Scientist: A glutamate on one helix of our target, an HPt domain-containing protein from Magnetospirillum, sits against the backbone of an antibody loop. The binder is an Fv, with heavy chain HC and light chain LC, each numbered sequentially.

Target: MSRVVPPAIPAGLEGLLGRFIEEMQGDLARLLALAESGDDGLAEHLHAMRGKCAMFGEDILFAELSAIEAGGRPDSLQLAAISARVAELASLRDTPGS

Starting design: VH: EVQLQQSGAELVRPGALVKLSCKASGFTITSYYIHWVKQRPEQGLEWIGRIDPKNGDTIYDPKFQGKASITADTSSNTAYLQLSSLTSEDTAVYYCARGRGKKYALGLDYWGQGTSVTVSS VL: DIQMTQSPASLSVSVGETVTITCRASENISFNIAWYQQKQGKSPQLLVYAIAALADGVPSRFSGSGSGTQYSLKINSLQSEDFGNYYCQHGDPNSPSTFGGGTKLEIK

This is the structural model for those sequences.
């Protein structure tokens, strides 16, 4: 599928795209657990997750995560959008040229 | 550390009633949903229902309404599946599983070992 | 009442190949999808949930995708331990849940 918008990866980080995607998959799992529990660690996790997105030029996920912090805790629509974007990023790892 | 220990195999006659147990350790069942899943020999997974042990609320697949009854005993940290009016169609392995989310679908992250029920005429 | 139509029913593939298993939901299920592996004689184990989240200990060669009514599980660089049965699930905790019919993944 060629409609996935890739991150604008900074020069020198192209070889690390796979690791970034793996971290986002795990970070999504943690985000969902924190959203479920209401644990105070949500804000710290969102901050760390956004930092990784910024580092890799992943502006779409960055904006989605930033909307949560501005509005407090995520709702189901925000979580669905974030989950879908992480899935899109994971599909890029499966495409040659990582 | 997190475990769901299920009761032993059952060999029962048609028309009988059986009650299967699922004892949790490493977590308190009131914090999670407990699900029950049926698997006939060489067949796929069928979701039966789940309970919120905190308040006793249940949801069942319509196919199991009247067949299955899910309960929990918070003092023993144990969930139960009762099957009534047994027929050969009820011969299966029955799993309990922990549903991590009450708000969100976080999957069934820990499963019991399964209990075999054989309904023999 | 949501139905999950899973395909293919079986696959024969070699170690190192890439596999895709697909589930179609009878209506939009948002991100309420999970995937399980069941090896012969064992309990199912959670692989992926919420489309793309990996369960603890699941290798990153497993990935989920999809939206709306159509979802897939992909296994890159298949390993010998990956053979077994796979099931999708619509798992909204506050509605009746449904499993797909399953996919048997066999070594060729």
């Amino acid at each position: 599928m060629s409609r996935v918008v890739p991150p604008a990866i900074p020069a020198g980080l192209e070889g690390l795209l796979g690791r970034f995607i793996e971290e986002m998959q795990g970070d999504l799992a943690r985000l969902l657990a924190l959203a479920e529990s209401g644990d105070d660690g949500l804000a710290e996790h969102l901050h760390a997750m956004r930092g990784k997105c910024a580092m890799f030029g992943e502006d779409i996920l960055f904006a989605e995560l930033s909307a949560i912090e501005a509005g407090g805790r995520p709702d189901s629509l925000q979580l669905a959008a974030i989950s879908a974007r992480v899935a899109e990023l994971a599909s890029l790892r499966d495409t040659p040229g990582s | 550390e997190v475990q769901l220990q299920q009761s032993g195999a059952e060999l029962v006659r048609p028309g009988a009633l059986v009650k299967l147990s699922c004892k949790a350790s490493g977590f308190t069942i009131t914090s999670y949903y407990i699900h029950w899943v049926k698997q006939r020999p060489e067949q796929g997974l069928e979701w039966i229902g789940r309970i919120d042990p905190k308040n006793g609320d249940t949801i069942y697949d319509p196919k199991f309404q009247g067949k299955a009854s899910i309960t929990a005993d918070t003092s023993s940290n144990t969930a139960y599946l009762q099957l009534s009016s047994l027929t050969s169609e009820d011969t299966a392995v029955y799993y309990c599983a922990r549903g991590r989310g009450k708000k969100y679908a976080l999957g069934l992250d820990y499963w019991g070992q399964g209990t075999s029920v054989t309904v023999s005429s | 009442d949501i139905q999950m139509t899973q395909s293919p029913a079986s696959l024969s593939v070699s170690v190192g190949e890439t596999v895709t298993i697909t589930c179609r939901a009878s209506e939009n299920i948002s991100f309420n999808i999970a995937w399980y592996q069941q090896k012969q004689g064992k309990s199912p184990q959670l692989l992926v949930y919420a489309i793309a989240a990996l369960a603890d200990g699941v290798p990153s060669r497993f990935s989920g995708s999809g939206s709306g009514t159509q979802y897939s599980l992909k296994i890159n660089s298949l390993q010998s331990e990956d053979f077994g049965n796979y099931y999708c699930q619509h798992g909204d905790p506050n509605s009746p849940s449904t499993f797909g019919g399953g996919t048997k993944l066999e070594i060729k």

How do they meet?

Colleague: That glutamate is E36, which hydrogen bonds to the backbone of HC K102, K103 and Y104 in CDR-H3. LC covers a neighbouring helical surface rich in leucine and alanine. All structures and outcomes here are computed, with nothing measured in a lab.

Scientist: Each trial begins from the current lead, for now the starting design. What does the replacement HC Y104M do?

Colleague: The modelled interaction gets far weaker. The tyrosine lies against target A35, E36, S76 and L79, while the methionine variant has no reliable placement. A flexible chain probably fills that patch less well than a flat ring.

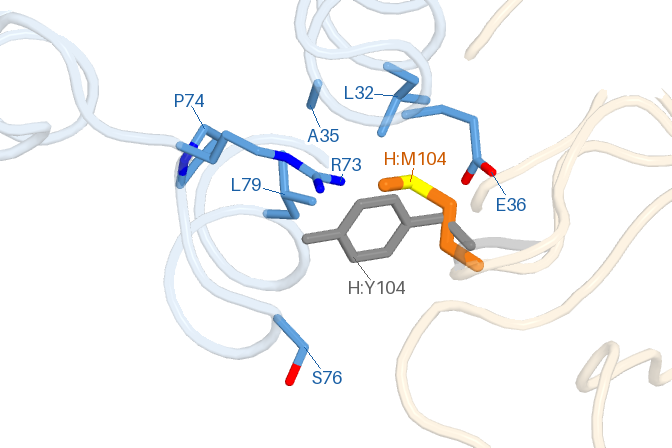
HC Y104M, with the old side chain gray, the new one orange, and target residues including A35, E36 and L79 blue. These views use one predicted model apiece and draw its polar contacts as dashes; some don't hold up in repeat predictions, and the text doesn't count them.

Scientist: And HC Y104W with LC F31Y and Y49F?

Colleague: This is expected to be a much weaker binder. LC F31, in CDR-L1, normally meets target L79, A80 and S83, and framework residue LC Y49 meets target A29 and L32. The variant's position is uncertain. Tryptophan may be too bulky, but the replacements can't be judged separately.

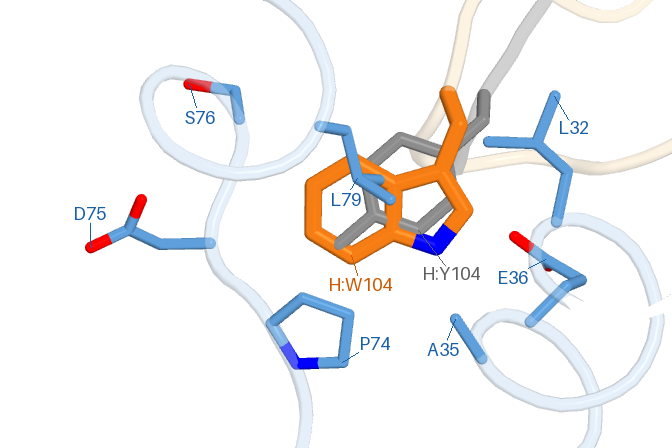
HC Y104W beside target A35, E36, S76 and L79.

Scientist: What about HC Y104S with LC A50Q and A53W?

Colleague: The predicted interaction weakens sharply. In CDR-L2, LC A53 rests on target L28 and A29, while LC A50 grazes target L28, L32 and S83. No dependable complex emerges, perhaps because larger residues crowd the helices while serine removes the HC ring.

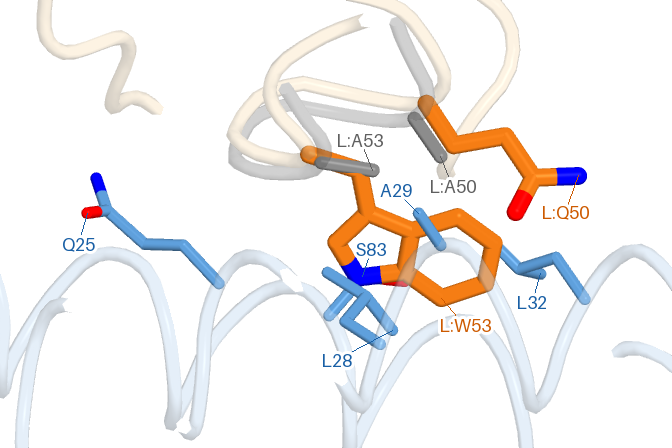
LC A53W and A50Q, overlaid on the earlier design's pose, near target L28, A29, L32 and S83.

Scientist: How do LC S30A, Y49G and I51T fare?

Colleague: They give a far weaker modelled interaction. Beforehand, LC S30 brushes target A80, and LC I51 contacts target S83 and A84. The new contacts are unclear, but deleting the LC Y49 ring and making LC I51 smaller and polar plausibly costs nonpolar packing.

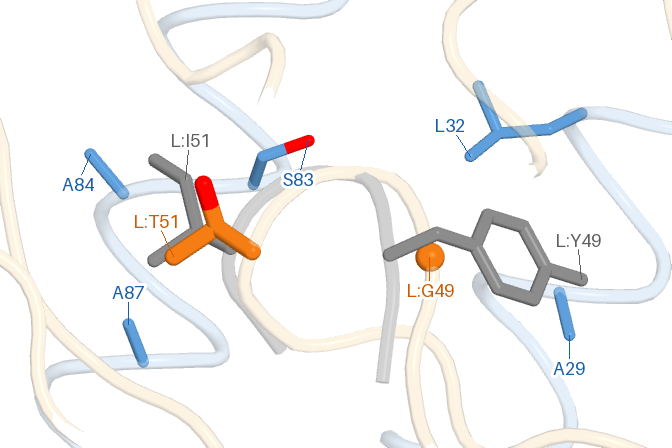
LC I51T and Y49G with target A29, L32, S83 and A84.

Scientist: Suppose we combine HC G101N and Y104V with LC I51F.

Colleague: Expect a much weaker binder. HC G101 only skims target E36, though glycine's flexibility may matter to the loop. Valine removes the HC ring, and phenylalanine adds bulk near target S83 and A84. Without a trustworthy structure, the cause stays open.

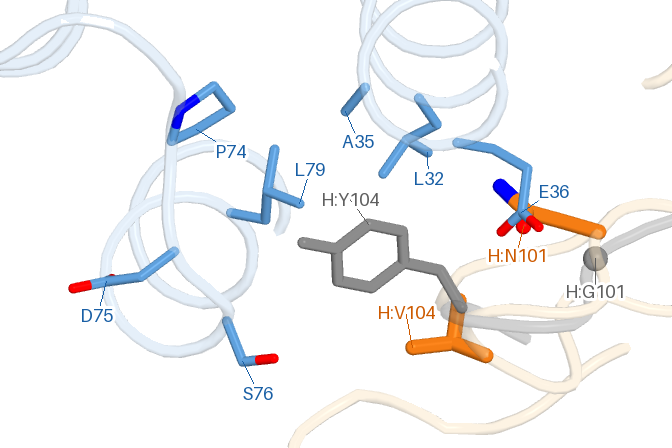
HC Y104V and G101N, superimposed on the earlier design's pose, near target A35, E36 and L79.

Scientist: What happens with HC Y104F and LC F31Y?

Colleague: The modelled interaction gets stronger, and both enter the current lead. HC F104 keeps its contacts with target A35, E36 and L79, including the backbone hydrogen bond, but loses S76. LC Y31 retains target A80 while losing L79 and S83. Those losses don't explain the gain, though the HC hydroxyl appears dispensable.

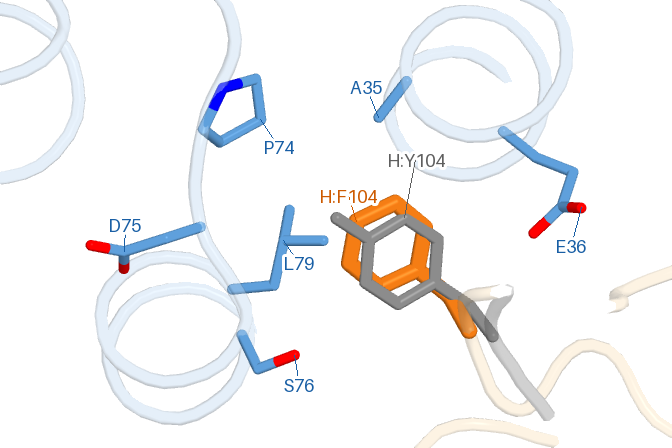
HC Y104F beside target A35, E36, S76 and L79.

Scientist: And HC A105P on its own?

Colleague: It is expected to be a stronger binder, so the proline stays. Neither residue touches the target consistently, but LC Y31 now reaches target L79 and S83. Proline restricts the backbone, so it may hold CDR-H3 in a suitable shape.

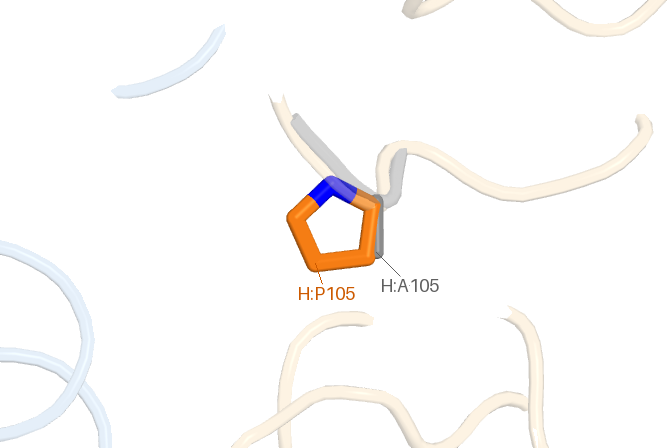
HC A105P, with no target residue close enough to draw.

Scientist: What comes of HC R100L with LC L54R and G91H?

Colleague: The predicted interaction strengthens, and all three join the current lead. LC L54 simply rests against target Q25, whereas arginine adds hydrogen bonding to it, including between their backbones. HC R100 grazes target A33 and E36, the leucine only E36. LC position 91, in CDR-L3, makes no lasting contact either way. Pairing with the polar glutamine is a plausible reason, but this trial doesn't isolate it.

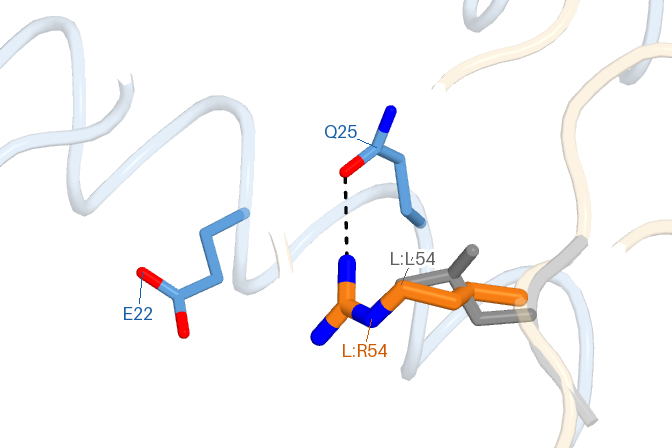
LC L54R with target E22 and Q25.

Scientist: How about HC G101N with LC Y31L and A53L?

Colleague: The modelled interaction becomes far weaker, with no settled arrangement. One leucine removes the ring over target L79, A80 and S83, and the other may crowd target L28 and A29. Losing the HC glycine could also contribute.

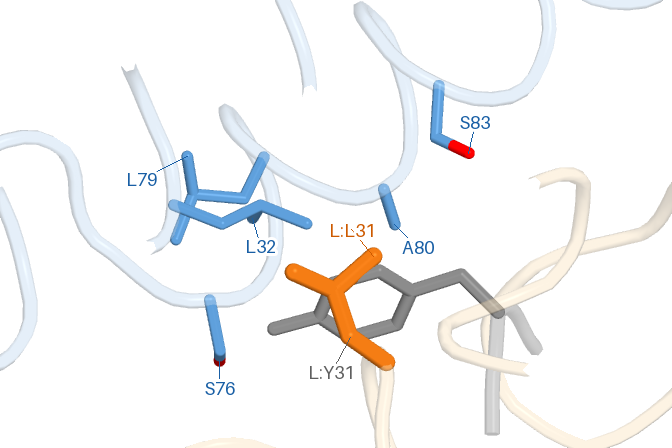
LC Y31L near target L79, A80 and S83.

Scientist: And HC L106D with LC Y31R and R54L?

Colleague: A much weaker binder is predicted. HC L106 lies against target L32 and E36, so aspartate would put negative charge beside a leucine and another acid. The LC replacements remove a ring and the arginine that pairs with target Q25. These are only suspects, since the variant can't be placed reliably.

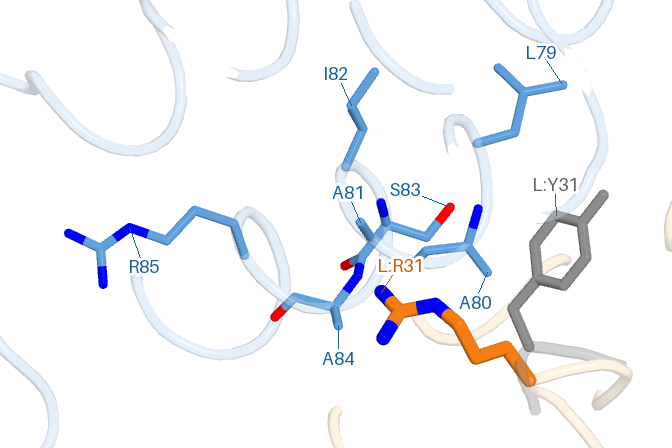
LC Y31R, overlaid on the earlier design's pose, near target L79, A80, S83 and A84.

Scientist: What does HC K103R do?

Colleague: The modelled interaction is essentially unchanged, and the current lead keeps lysine. Both hydrogen bond to target E36 through their backbone. Arginine gives up packing on E36 and bonds to the backbone of target A35, but approaches the positively charged target R73. The gain and costs may cancel.

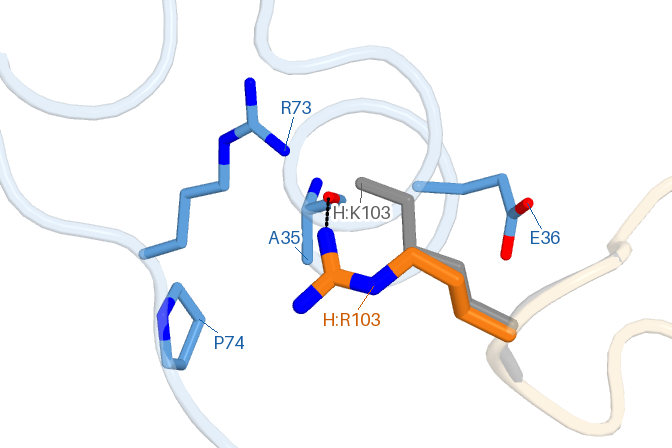
HC K103R with target A35, E36, R73 and P74.

Scientist: What about HC K103I and F104A with LC S30I?

Colleague: That is expected to be a far weaker binder. The isoleucines preserve their predecessors' contacts. HC A104 keeps the backbone bond to target E36, but its packing shifts from target A35, E36 and L79 to L32. LC Y49 gains a hydrogen bond to the backbone of target A29, and LC I51 leaves target A84. The missing ring is the likeliest cause, suggesting that backbone bonds aren't enough.

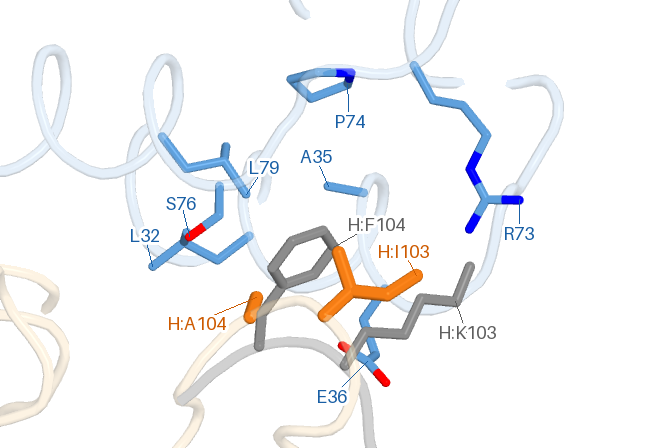
HC F104A and K103I near target L32, A35, E36 and L79.

Scientist: And LC Y31N alone?

Colleague: It makes the modelled interaction much weaker. Asparagine still meets target A80 and S83, even hydrogen bonding to S83, and LC K74 gains contact with target D94. But the contact with target L79 disappears. A small polar group apparently can't substitute for a ring covering that leucine.

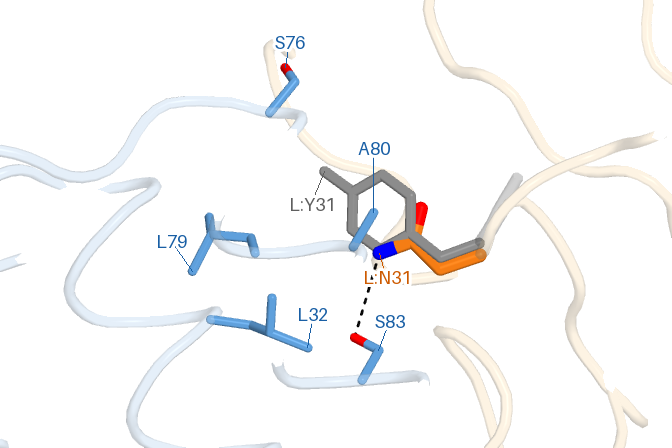
LC Y31N beside target L79, A80 and S83.

Scientist: How does HC K102Y fare with LC Y49F and A52Y?

Colleague: Predicted binding is far weaker. HC K102 engages target E36 through its backbone, while LC A52 tucks against target V86 and A87, where tyrosine may not fit. LC Y49F also removes a hydroxyl. The resulting geometry is too uncertain to assign blame.

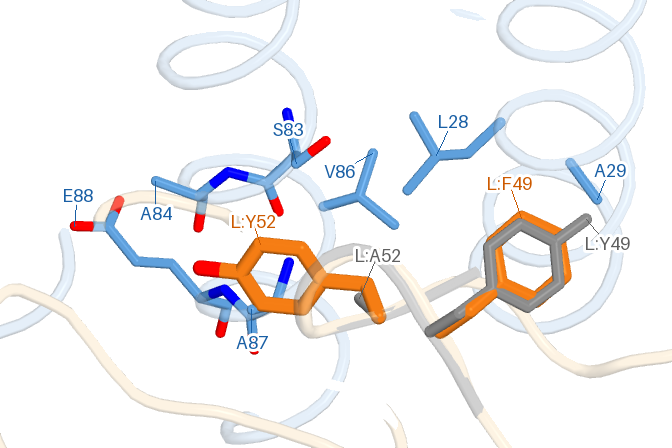
LC A52Y and Y49F, superimposed on the earlier design's pose, near target A29, V86 and A87.

Scientist: Suppose we take HC G101P with LC S30T and A50Y.

Colleague: The modelled interaction weakens greatly. All three original residues touch the target only lightly, and the variant finds no convincing fit, so contacts explain little. Proline might distort CDR-H3, or tyrosine might lack room near target L32 and S83.

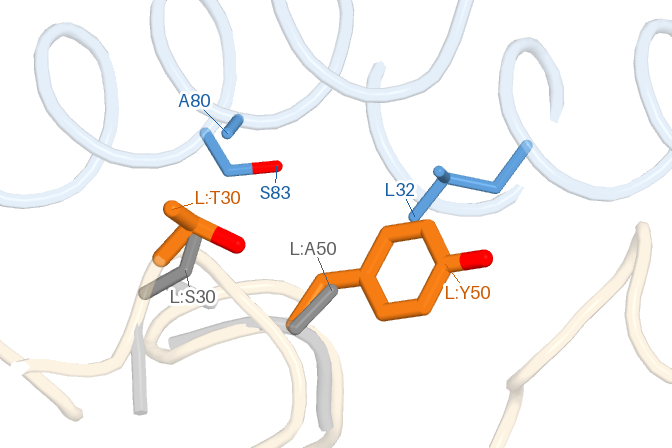
LC A50Y and S30T, overlaid on the earlier design's pose, with target L32, A80 and S83.

Scientist: What follows from HC L106I and LC Y49V?

Colleague: Expected binding stays about level, and neither is adopted. Isoleucine keeps the contacts with target L32 and E36, while valine loses target A29 and only brushes L32. LC R54 gains a hydrogen bond to the backbone of target E22 but nears the like charge of target R93. LC S63 bonds to target Q25, and LC I51 loses target A84. These shifts may offset one another.

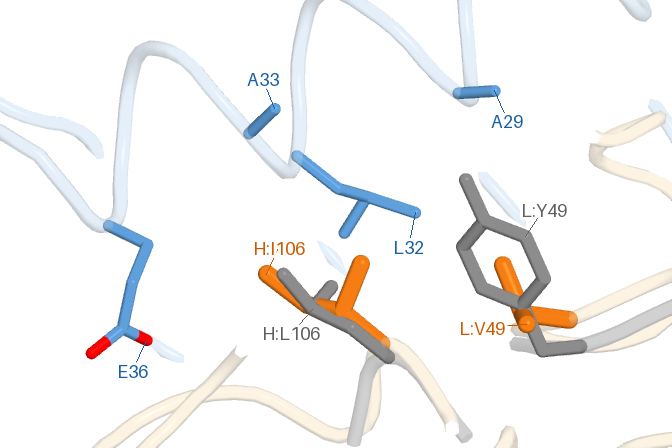
HC L106I and LC Y49V with target A29, L32, A33 and E36.

Scientist: And HC K102R with F104K?

Colleague: The modelled interaction gets far weaker, leaving no credible placement. Arginine conserves the charge, so suspicion falls on the lost ring. Lysine might seem to suit target E36, but is probably a poor partner for target A35 and L79.

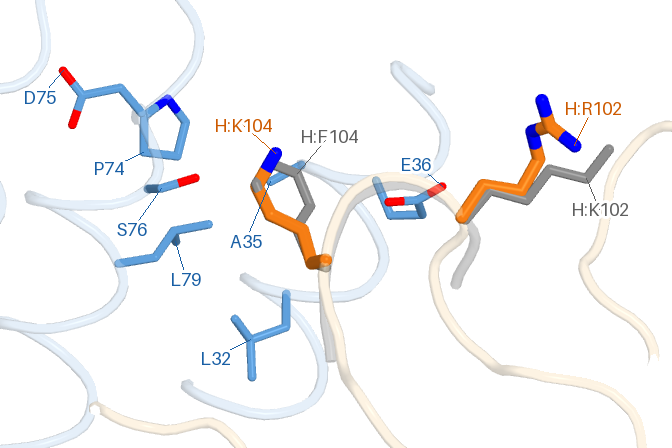
HC F104K and K102R near target A35, E36 and L79.

Scientist: Which design comes out best overall?

Colleague: The one carrying HC R100L, Y104F and A105P with LC F31Y, L54R and G91H. It is expected to be a far stronger binder than the start, and its interface is confidently predicted.

Final design: VH: EVQLQQSGAELVRPGALVKLSCKASGFTITSYYIHWVKQRPEQGLEWIGRIDPKNGDTIYDPKFQGKASITADTSSNTAYLQLSSLTSEDTAVYYCARGLGKKFPLGLDYWGQGTSVTVSS VL: DIQMTQSPASLSVSVGETVTITCRASENISYNIAWYQQKQGKSPQLLVYAIAARADGVPSRFSGSGSGTQYSLKINSLQSEDFGNYYCQHHDPNSPSTFGGGTKLEIK

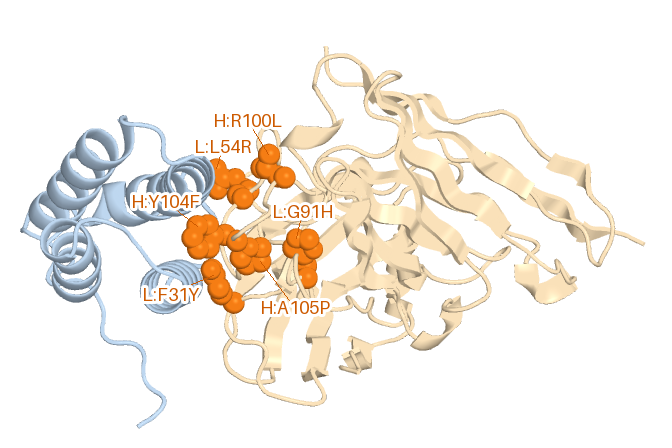
The whole final complex, with the target pale blue, the binder pale orange and side chains that differ from the start as orange spheres.

Scientist: So what does this target want from a binder?

Colleague: The predictions favor a CDR-H3 whose backbone at HC 102 to 104 hydrogen bonds to target E36, with phenylalanine at HC 104 covering target A35 and L79. Proline suits HC 105, and leucine, or perhaps isoleucine, suits HC 106 against target L32.

On LC, they favor an aromatic ring at 31 over target L79, A80 and S83. The best design also has isoleucine at LC 51 against target A84 and A87, small alanines at LC 50, 52 and 53, and arginine at LC 54 bonding to target Q25, though none of these is tested alone. The ring at LC 49 seems less essential.

The clearest things to avoid are methionine at HC 104 and asparagine at LC 31. More tentatively, the predictions disfavor other ringless residues at those positions, tryptophan at HC 104, bulk in place of the CDR-L2 alanines, an acid at HC 106, and replacing HC G101.